# Tuning a minibinder against a tetrahydrodipicolinate N-acetyltransferase

A proline at the start of a helix, flanked by two acidic residues, marks this site on 2,3,4,5-tetrahydropyridine-2,6-dicarboxylate N-acetyltransferase from Hyphomicrobiales. Every structure and outcome described here was computed, and nothing was measured.

Target sequence: MKTLLHRLRSGRNPHNETRLHLAKMVKTHGFSIGSYSYGRPKVRFPEAGRHLTIGRYCSIADRVEILLGGGHRLDWVTTYPFAAMGGLWPGVEAPADYHASRGDVTIGSDVWLGSGCMILSGVTIGHGAVVGAHAVVSRDVPPYAIVAGNPARVIRHRFDPEHVVALLETAWWDLPPEAVHALVPLLQSDRIDDLIAAARAARAGGVAGGA

Starting binder: MSKEELREKILELIAEEQKKGNLDDRALIMLMILVKNEDRSKDWVRQALDYLERRGFSNPEIFAAIREFHGI

Modelled complex:
């Protein structure tokens, strides 16, 4: 049973690609989902009029939720949505702007979203960041930071500052797939200086090949 | 001074250094990382300030404000 269902799912989306999981939302709402990211986040309130960006090469675990809306006005007398209760309160009209959203959600490239984490509206998650399991992310996450908890806080950084800046400068996730493929032995290692040098050479080779 | 006030002060000082032409792209990236979060990795913040100095960037007012923002 599980093997047959797995084969059917693999035939439609054999690499568990996020962009394919969210294809209908991309078409309907104009979200930007990068290639090679895998996993199926639950996008809540996609009709909120906010943009969702997910970069390339993200690892998205099970039960990840991303909120684009669903906020209630905390500065009003009630948080109860009388006007949205399907006619339970006859003659009640929704005031203008009674929903709150903190804005767009932007998730960079090479991000790991741990199982059961929740990304609140208006958050930017930097390239290479890691969000721990069950974390609730209510603030921006710096690139290459590891955050955990509710509310999520930076608990450490993956690399020293010099390496973080160099990795961001290379932006290896934006290289053509063929160039990324050649870098995989270094990407899947602790040889960060070798990776940085090779990624720089790959960028320069694309330009220097002219003449 | 509150965290929010310190953040705004640091951002103003960064903008002034950009206008003077005193920031390269790598220094700007690091300064923006330092101002965007309150984190528990104080040694990492000290290393980031050392990185900025090694690149030839030094602004005592910015460094003092970043140290105060991070509690170092």
């Amino acid at each position: 049973m599980k093997t047959l269902l797995h084969r059917l799912r693999s035939g439609r989306n054999p690499h568990n690609e996020t962009r394919l999981h969210l294809a209908k939302m991309v078409k309907t709402h104009g979200f930007s989902i990068g290639s090679y990211s895998y996993g199926r986040p639950k996008v809540r309130f996609p009709e909120a009029g906010r943009h969702l960006t997910i970069g390339r090469y993200c690892s998205i675990a099970d039960r990840v939720e991303i909120l684009l809306g669903g906020g209630h006005r905390l500065d009003w007398v009630t948080t109860y949505p009388f006007a949205a209760m399907g006619g339970l309160w006859p003659g009640v009209e929704a005031p203008a702007d009674y929903h709150a959203s903190r804005g767009d959600v932007t998730i960079g490239s090479d991000v790991w979203l741990g199982s059961g984490c929740m990304i609140l509206s208006g958050v930017t998650i930097g390239h290479g960041a890691v969000v721990g399991a069950h974390a609730v992310v209510s603030r921006d996450v710096p690139p290459y930071a590891i955050v955990a908890g509710n509310p999520a806080r930076v608990i450490r950084h993956r690399f020293d500052p010099e390496h973080v800046v160099a990795l961001l400068e290379t932006a290896w996730w934006d290289l053509p797939p063929e160039a990324v493929h050649a870098l995989v032995p270094l990407l899947q290692s602790d040889r960060i200086d070798d990776l940085i040098a090779a990624a720089r050479a790959a960028r320069a080779g694309g330009v220097a090949g002219g003449a | 001074m509150s965290k929010e006030e310190l953040r705004e002060k640091i951002l103003e000082l960064i903008a002034e250094e950009q206008k003077k032409g005193n920031l390269d792209d790598r220094a700007l990236i690091m300064l923006m990382i330092l101002v965007k979060n309150e984190d528990r990795s104080k040694d990492w913040v000290r290393q980031a300030l050392d990185y900025l100095e090694r690149r030839g960037f030094s602004n005592p007012e910015i460094f003092a404000a970043i140290r105060e923002f991070h509690g170092i």

The binder had 72 residues, so any higher residue number belongs to the target. Its Met30, Trp44, Gln47 and Ala48 surrounded that proline, Pro161, while the loop between its second and third helices reached toward Pro142 and His157. Each mutant was compared with the reference, meaning the best design up to that point.

## 1. R40D/W44I/A48I

R40D/W44I/A48I scored far below the starting design. The binder's Trp44 had lain against His157, Asp160 and Pro161 and hydrogen-bonded to the Phe159 backbone. Ala48 had touched Pro161, and Arg40 had only grazed Arg153 and Val154. The mutant could not be placed reliably on the target. Isoleucine lacks tryptophan's broad ring and side-chain donor, a plausible cause, though the other swaps may have contributed.

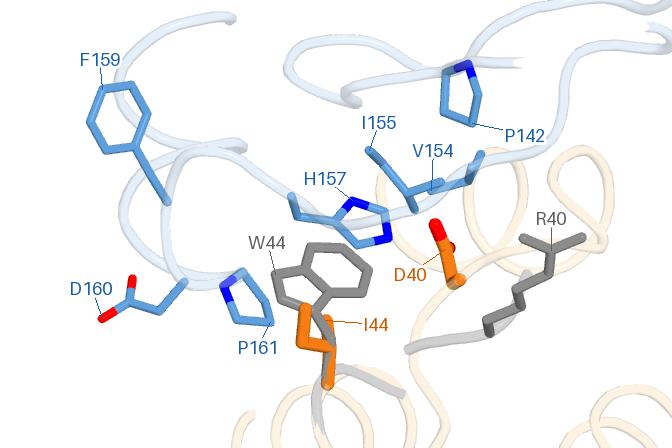
W44I and R40D near target His157, Phe159 and Pro161, with old side chains gray, new ones orange and target residues blue. The close-ups each come from a single predicted structure, whose polar contacts are dashed; the text counts only contacts that most of the models share.

## 2. N37I/E38L

The loop mutant N37I/E38L scored below the reference. Asn37 had rested on the target's Pro142, and Glu38 had just reached Arg139. With both made hydrophobic, the binder's position was uncertain, and those few original contacts did not explain the drop.

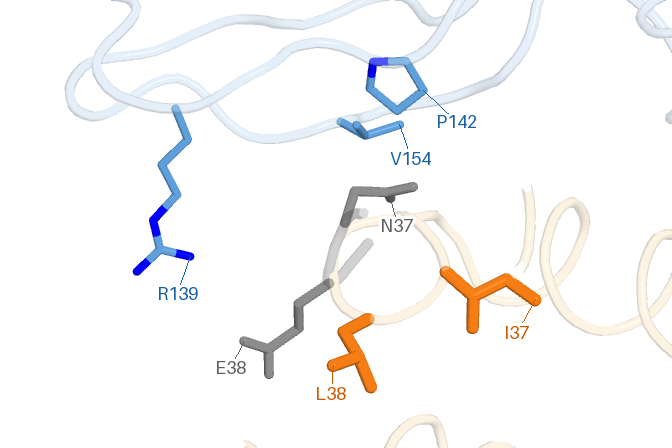
N37I and E38L beside target Arg139, Pro142 and Val154.

## 3. W44L/R54K

With W44L/R54K in the third helix, the binder scored far below the reference. No dependable pose emerged. Lysine kept the charge that Arg54 had paired with the target's Glu162, whereas leucine could not supply Trp44's hydrogen bond or flat surface, making W44L the likelier cause.

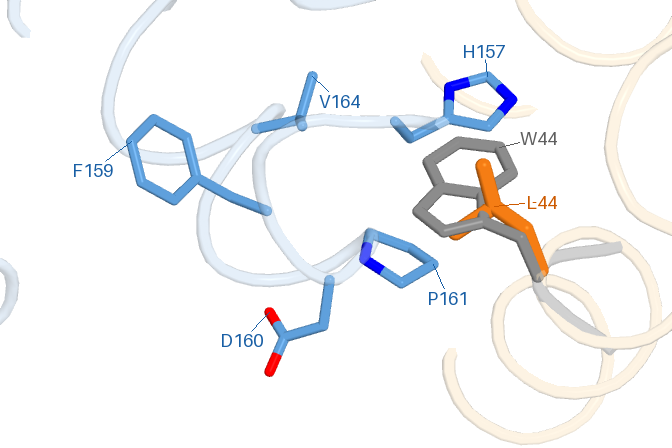
W44L among target His157, Phe159, Asp160, Pro161 and Val164.

## 4. I33Y/W44Y

I33Y/W44Y scored far below the reference. Ile33, in the second helix, had sat against the target's Pro143, where tyrosine may have been too bulky. At position 44, tyrosine kept an aromatic ring but changed its shape and the position of the donor. Without a trustworthy pose, neither explanation could be singled out.

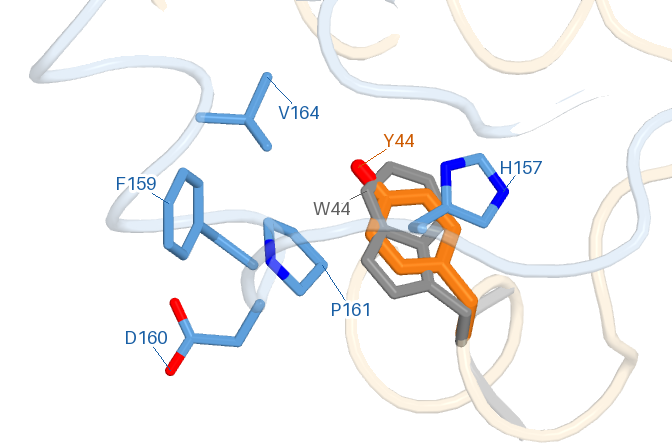
W44Y near target His157, Phe159 and Pro161.

## 5. R26L/N37F/Q47K

R26L/N37F/Q47K scored far above the starting design and became the reference. Where Asn37 had touched only Pro142, Phe37 spread across the target's Thr124, Asp140, Val141, Pro142 and Pro143. Aromatic faces generally sit well against proline rings.

Leu26 kept Arg26's contacts with Val165 and Glu169, giving up a salt bridge to Glu169 but removing a positive charge near the target's Arg200. Lys47 stayed on Pro161 and added a salt bridge to Asp160, and the unchanged Ile33 gained contact with Leu168. Broader packing and better charge matching may both have helped.

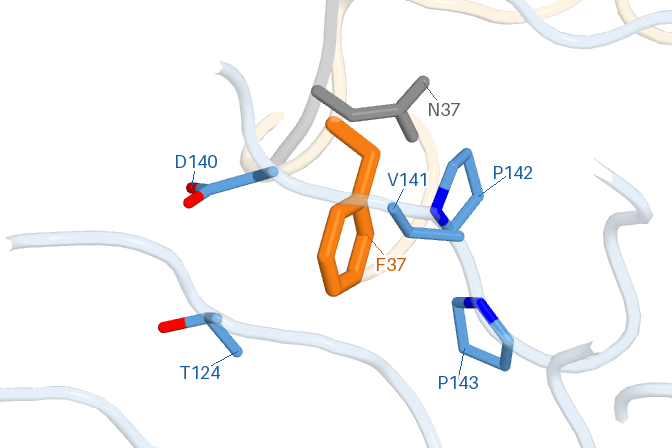
N37F against target Thr124 and the loop from Asp140 to Pro143.

## 6. L26V/M30K/R40S

The swaps L26V/M30K/R40S put the score far below the new reference. Leu26 and Met30 had covered the target's Val165, with Met30 also on Pro161, and Arg40 had by then settled against Pro142 and His157. The mutant had no convincing placement. Lysine probably brought charge onto a nonpolar patch, while valine and serine had less reach than the residues they replaced.

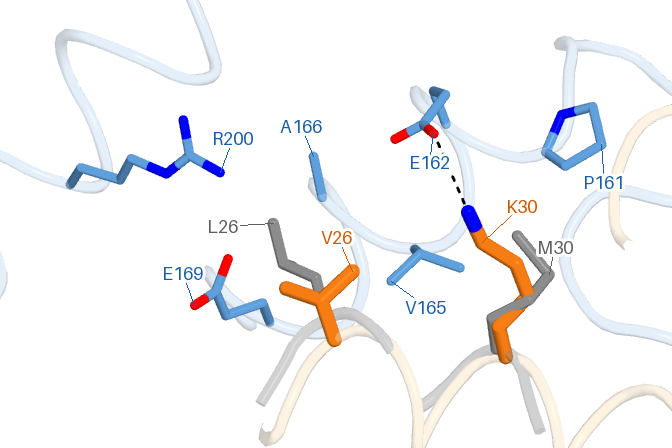
L26V and M30K facing target Pro161, Val165 and Glu169.

## 7. F37D/Y51R

F37D/Y51R scored far below the reference. Two aromatic contacts gave way to charged side chains: Phe37 on the target's proline loop, and Tyr51 on Glu162 and Val165. Aspartate may also have been repelled by Asp140, although the complex was too uncertain to show this.

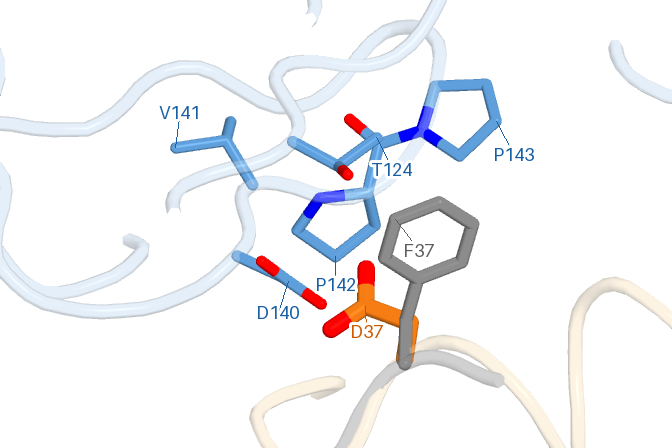
F37D beside target Asp140, Pro142 and Pro143.

## 8. F37I/A48L

For F37I/A48L, the score fell far below the reference. Both positions stayed nonpolar, yet the binder found no clear seat. Branched isoleucine may have covered the target's proline loop less well than a flat ring, and leucine may have crowded Pro161 where alanine had fitted.

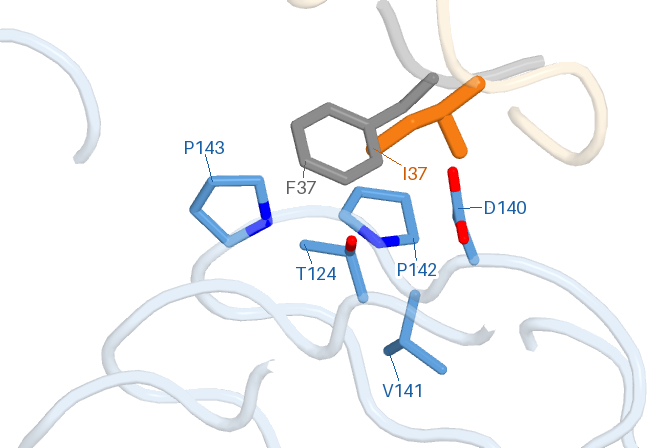
F37I near target Thr124, Val141, Pro142 and Pro143.

## 9. A48F/Y51M

The third-helix mutant A48F/Y51M scored far below the reference. It put a large ring where Ala48 had met the target's Pro161 and removed the ring lying on Glu162 and Val165, leaving the pose unresolved. Isoleucine, leucine and phenylalanine at position 48 had all accompanied large drops, which suggested a tight space, though none was tested alone.

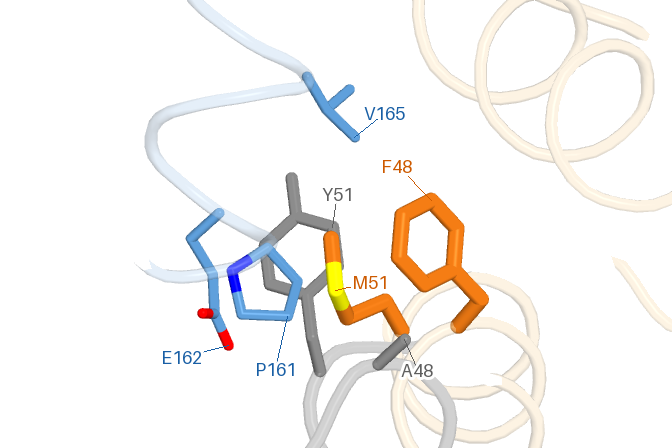
Y51M and A48F opposite target Pro161, Glu162 and Val165.

## 10. I14V/S41D

I14V/S41D scored above the reference, and both swaps were carried forward. In the binder's loop, Ser41 had hydrogen-bonded to the target's His157 through its own backbone. Asp41 lay against that histidine and bonded to both its side chain and its backbone. Position 14, in the first helix, had no lasting target contact before or after, so S41D was the more direct, though unproven, explanation.

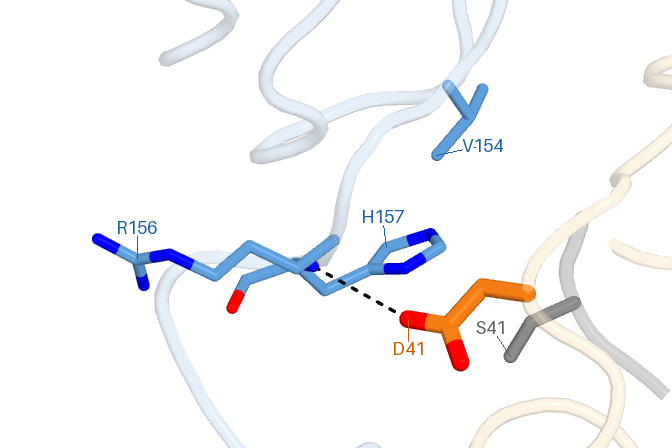
S41D alongside target Val154, Arg156 and His157.

## 11. M30Y/F37W/R54Y

M30Y/F37W/R54Y scored far below the reference. Its placement was unreliable. Tyrosine may have fitted poorly where flexible Met30 had met Pro161 and Val165, and tryptophan may have been too large for Phe37's place on the proline loop. Arg54 had only brushed Glu162 in this reference, so it had little contact to lose.

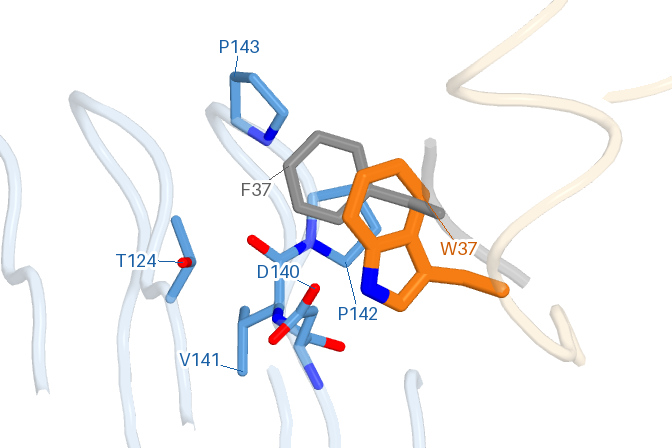
F37W beside target Thr124 and Asp140 through Pro143.

## 12. E38L/R40Q

With E38L/R40Q, the binder scored above the reference and replaced it. Arg40 had lain against the target's Arg153, bringing two positive charges together. Neutral Gln40 instead touched Pro142 and hydrogen-bonded to His157, while Leu38 lost Glu38's faint contact with Arg139.

Neighboring contacts shifted too. The binder's Asp39 and Asp41 lost their hydrogen bonds to His157, but Asp39 gained packing against Arg153 and Val154 and a bond to the Val154 backbone. Relief of repulsion plausibly contributed, although removing the arginine had not been enough in mutants 1 and 6, which also altered helix contacts.

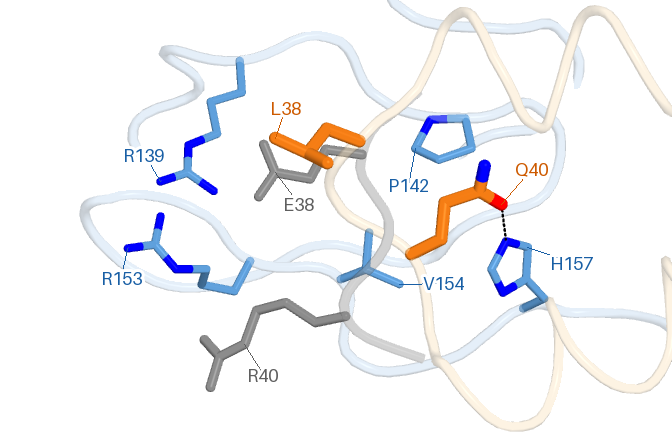
R40Q and E38L near target Arg139, Pro142, Arg153 and His157.

## 13. D39I/Q40I

D39I/Q40I scored below the reference. Ile39 only skimmed the target's Pro142 and His157, and Ile40 made no persistent contact. The binder's Asp41 gained packing against His157, but Tyr51 lost Val165. The drop probably reflected the loop's reduced contact, including the loss of Asp39's hydrogen bond to the Val154 backbone.

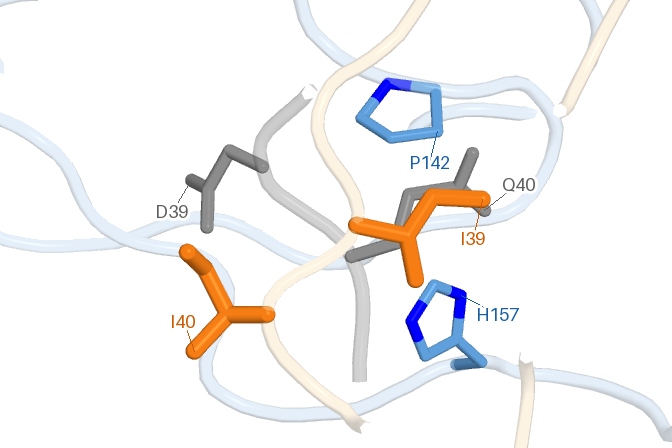
D39I and Q40I near target Pro142 and His157.

## 14. L11R/Q40I

L11R/Q40I scored above the reference and took its place. Ile40 gave up glutamine's hydrogen bond but nestled against the target's Pro142 and His157, and the backbone of Asp41 gained a bond to His157. Position 11, in the first helix, had no stable target contact as either residue, though an indirect effect remained possible. The contrast with mutant 13 suggested that isoleucine suited position 40 when Asp39 was there to hold the loop.

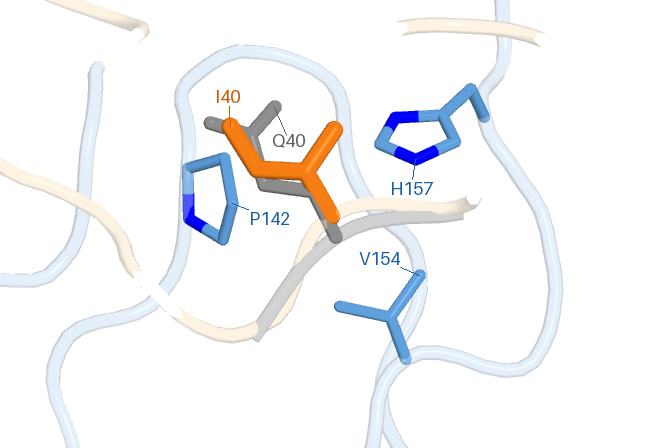
Q40I beside target Pro142, Val154 and His157.

## 15. K36R/F37I/K47H

K36R/F37I/K47H scored far below the reference. The binder's Lys36 and Lys47 had formed salt bridges with Asp140 and Asp160, respectively, and Phe37 had covered the proline loop. No credible pose remained. Arginine kept its position's charge, so the likelier causes were the missing ring and the mostly neutral histidine facing Asp160.

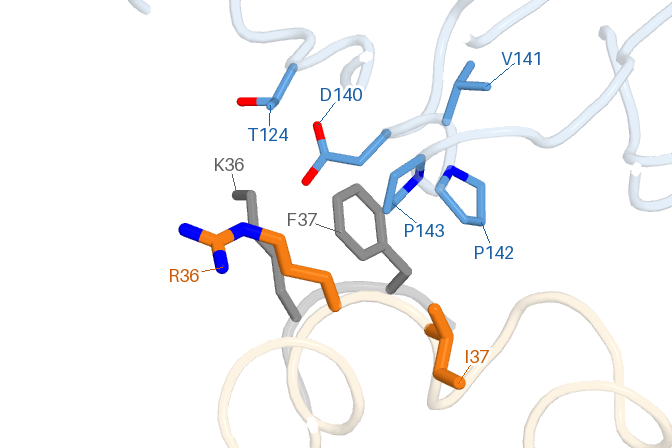
F37I and K36R near target Thr124, Asp140 and Pro142.

## What the target wants

Mutant 14 was the best design overall. It scored far above the start, had a confidently predicted interface, and carried L11R/I14V/R26L/N37F/E38L/R40I/S41D/Q47K.

Final binder: MSKEELREKIRELVAEEQKKGNLDDLALIMLMILVKFLDIDKDWVRKALDYLERRGFSNPEIFAAIREFHGI

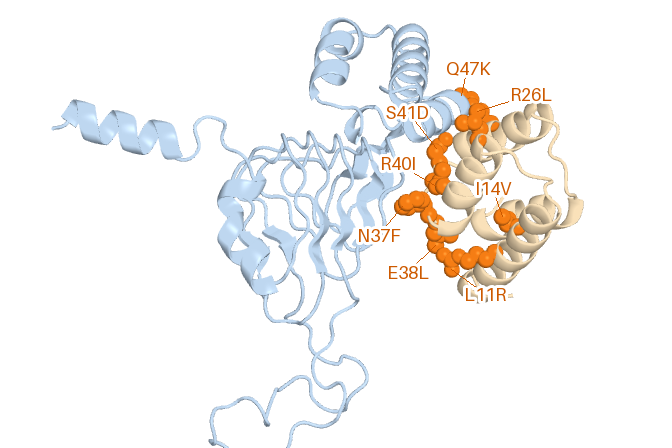
The final complex, with the target pale blue, the binder pale orange and side chains that differ from the start as orange spheres.

Because swaps always came in groups, each preference is an inference. Around the target's Pro161, the predictions favored tryptophan at binder position 44, a small alanine at 48 and methionine at 30, with Leu26 and Tyr51 covering Val165. On the loop containing Pro142 and Pro143, they favored Phe37 beside Ile33. Lys36, Lys47 and Arg54 supplied positive partners for Asp140, Asp160 and Glu162. In the binder's loop, they favored aspartates at 39 and 41 around an uncharged residue at 40, with hydrogen bonds to Val154 and His157.

The predictions argued against replacing Trp44 or Phe37, even with other aromatics, and against enlarging Ala48, adding charge at 30 or making 39 hydrophobic. They also suggested keeping the binder's positive charges away from the target's Arg153 and Arg200.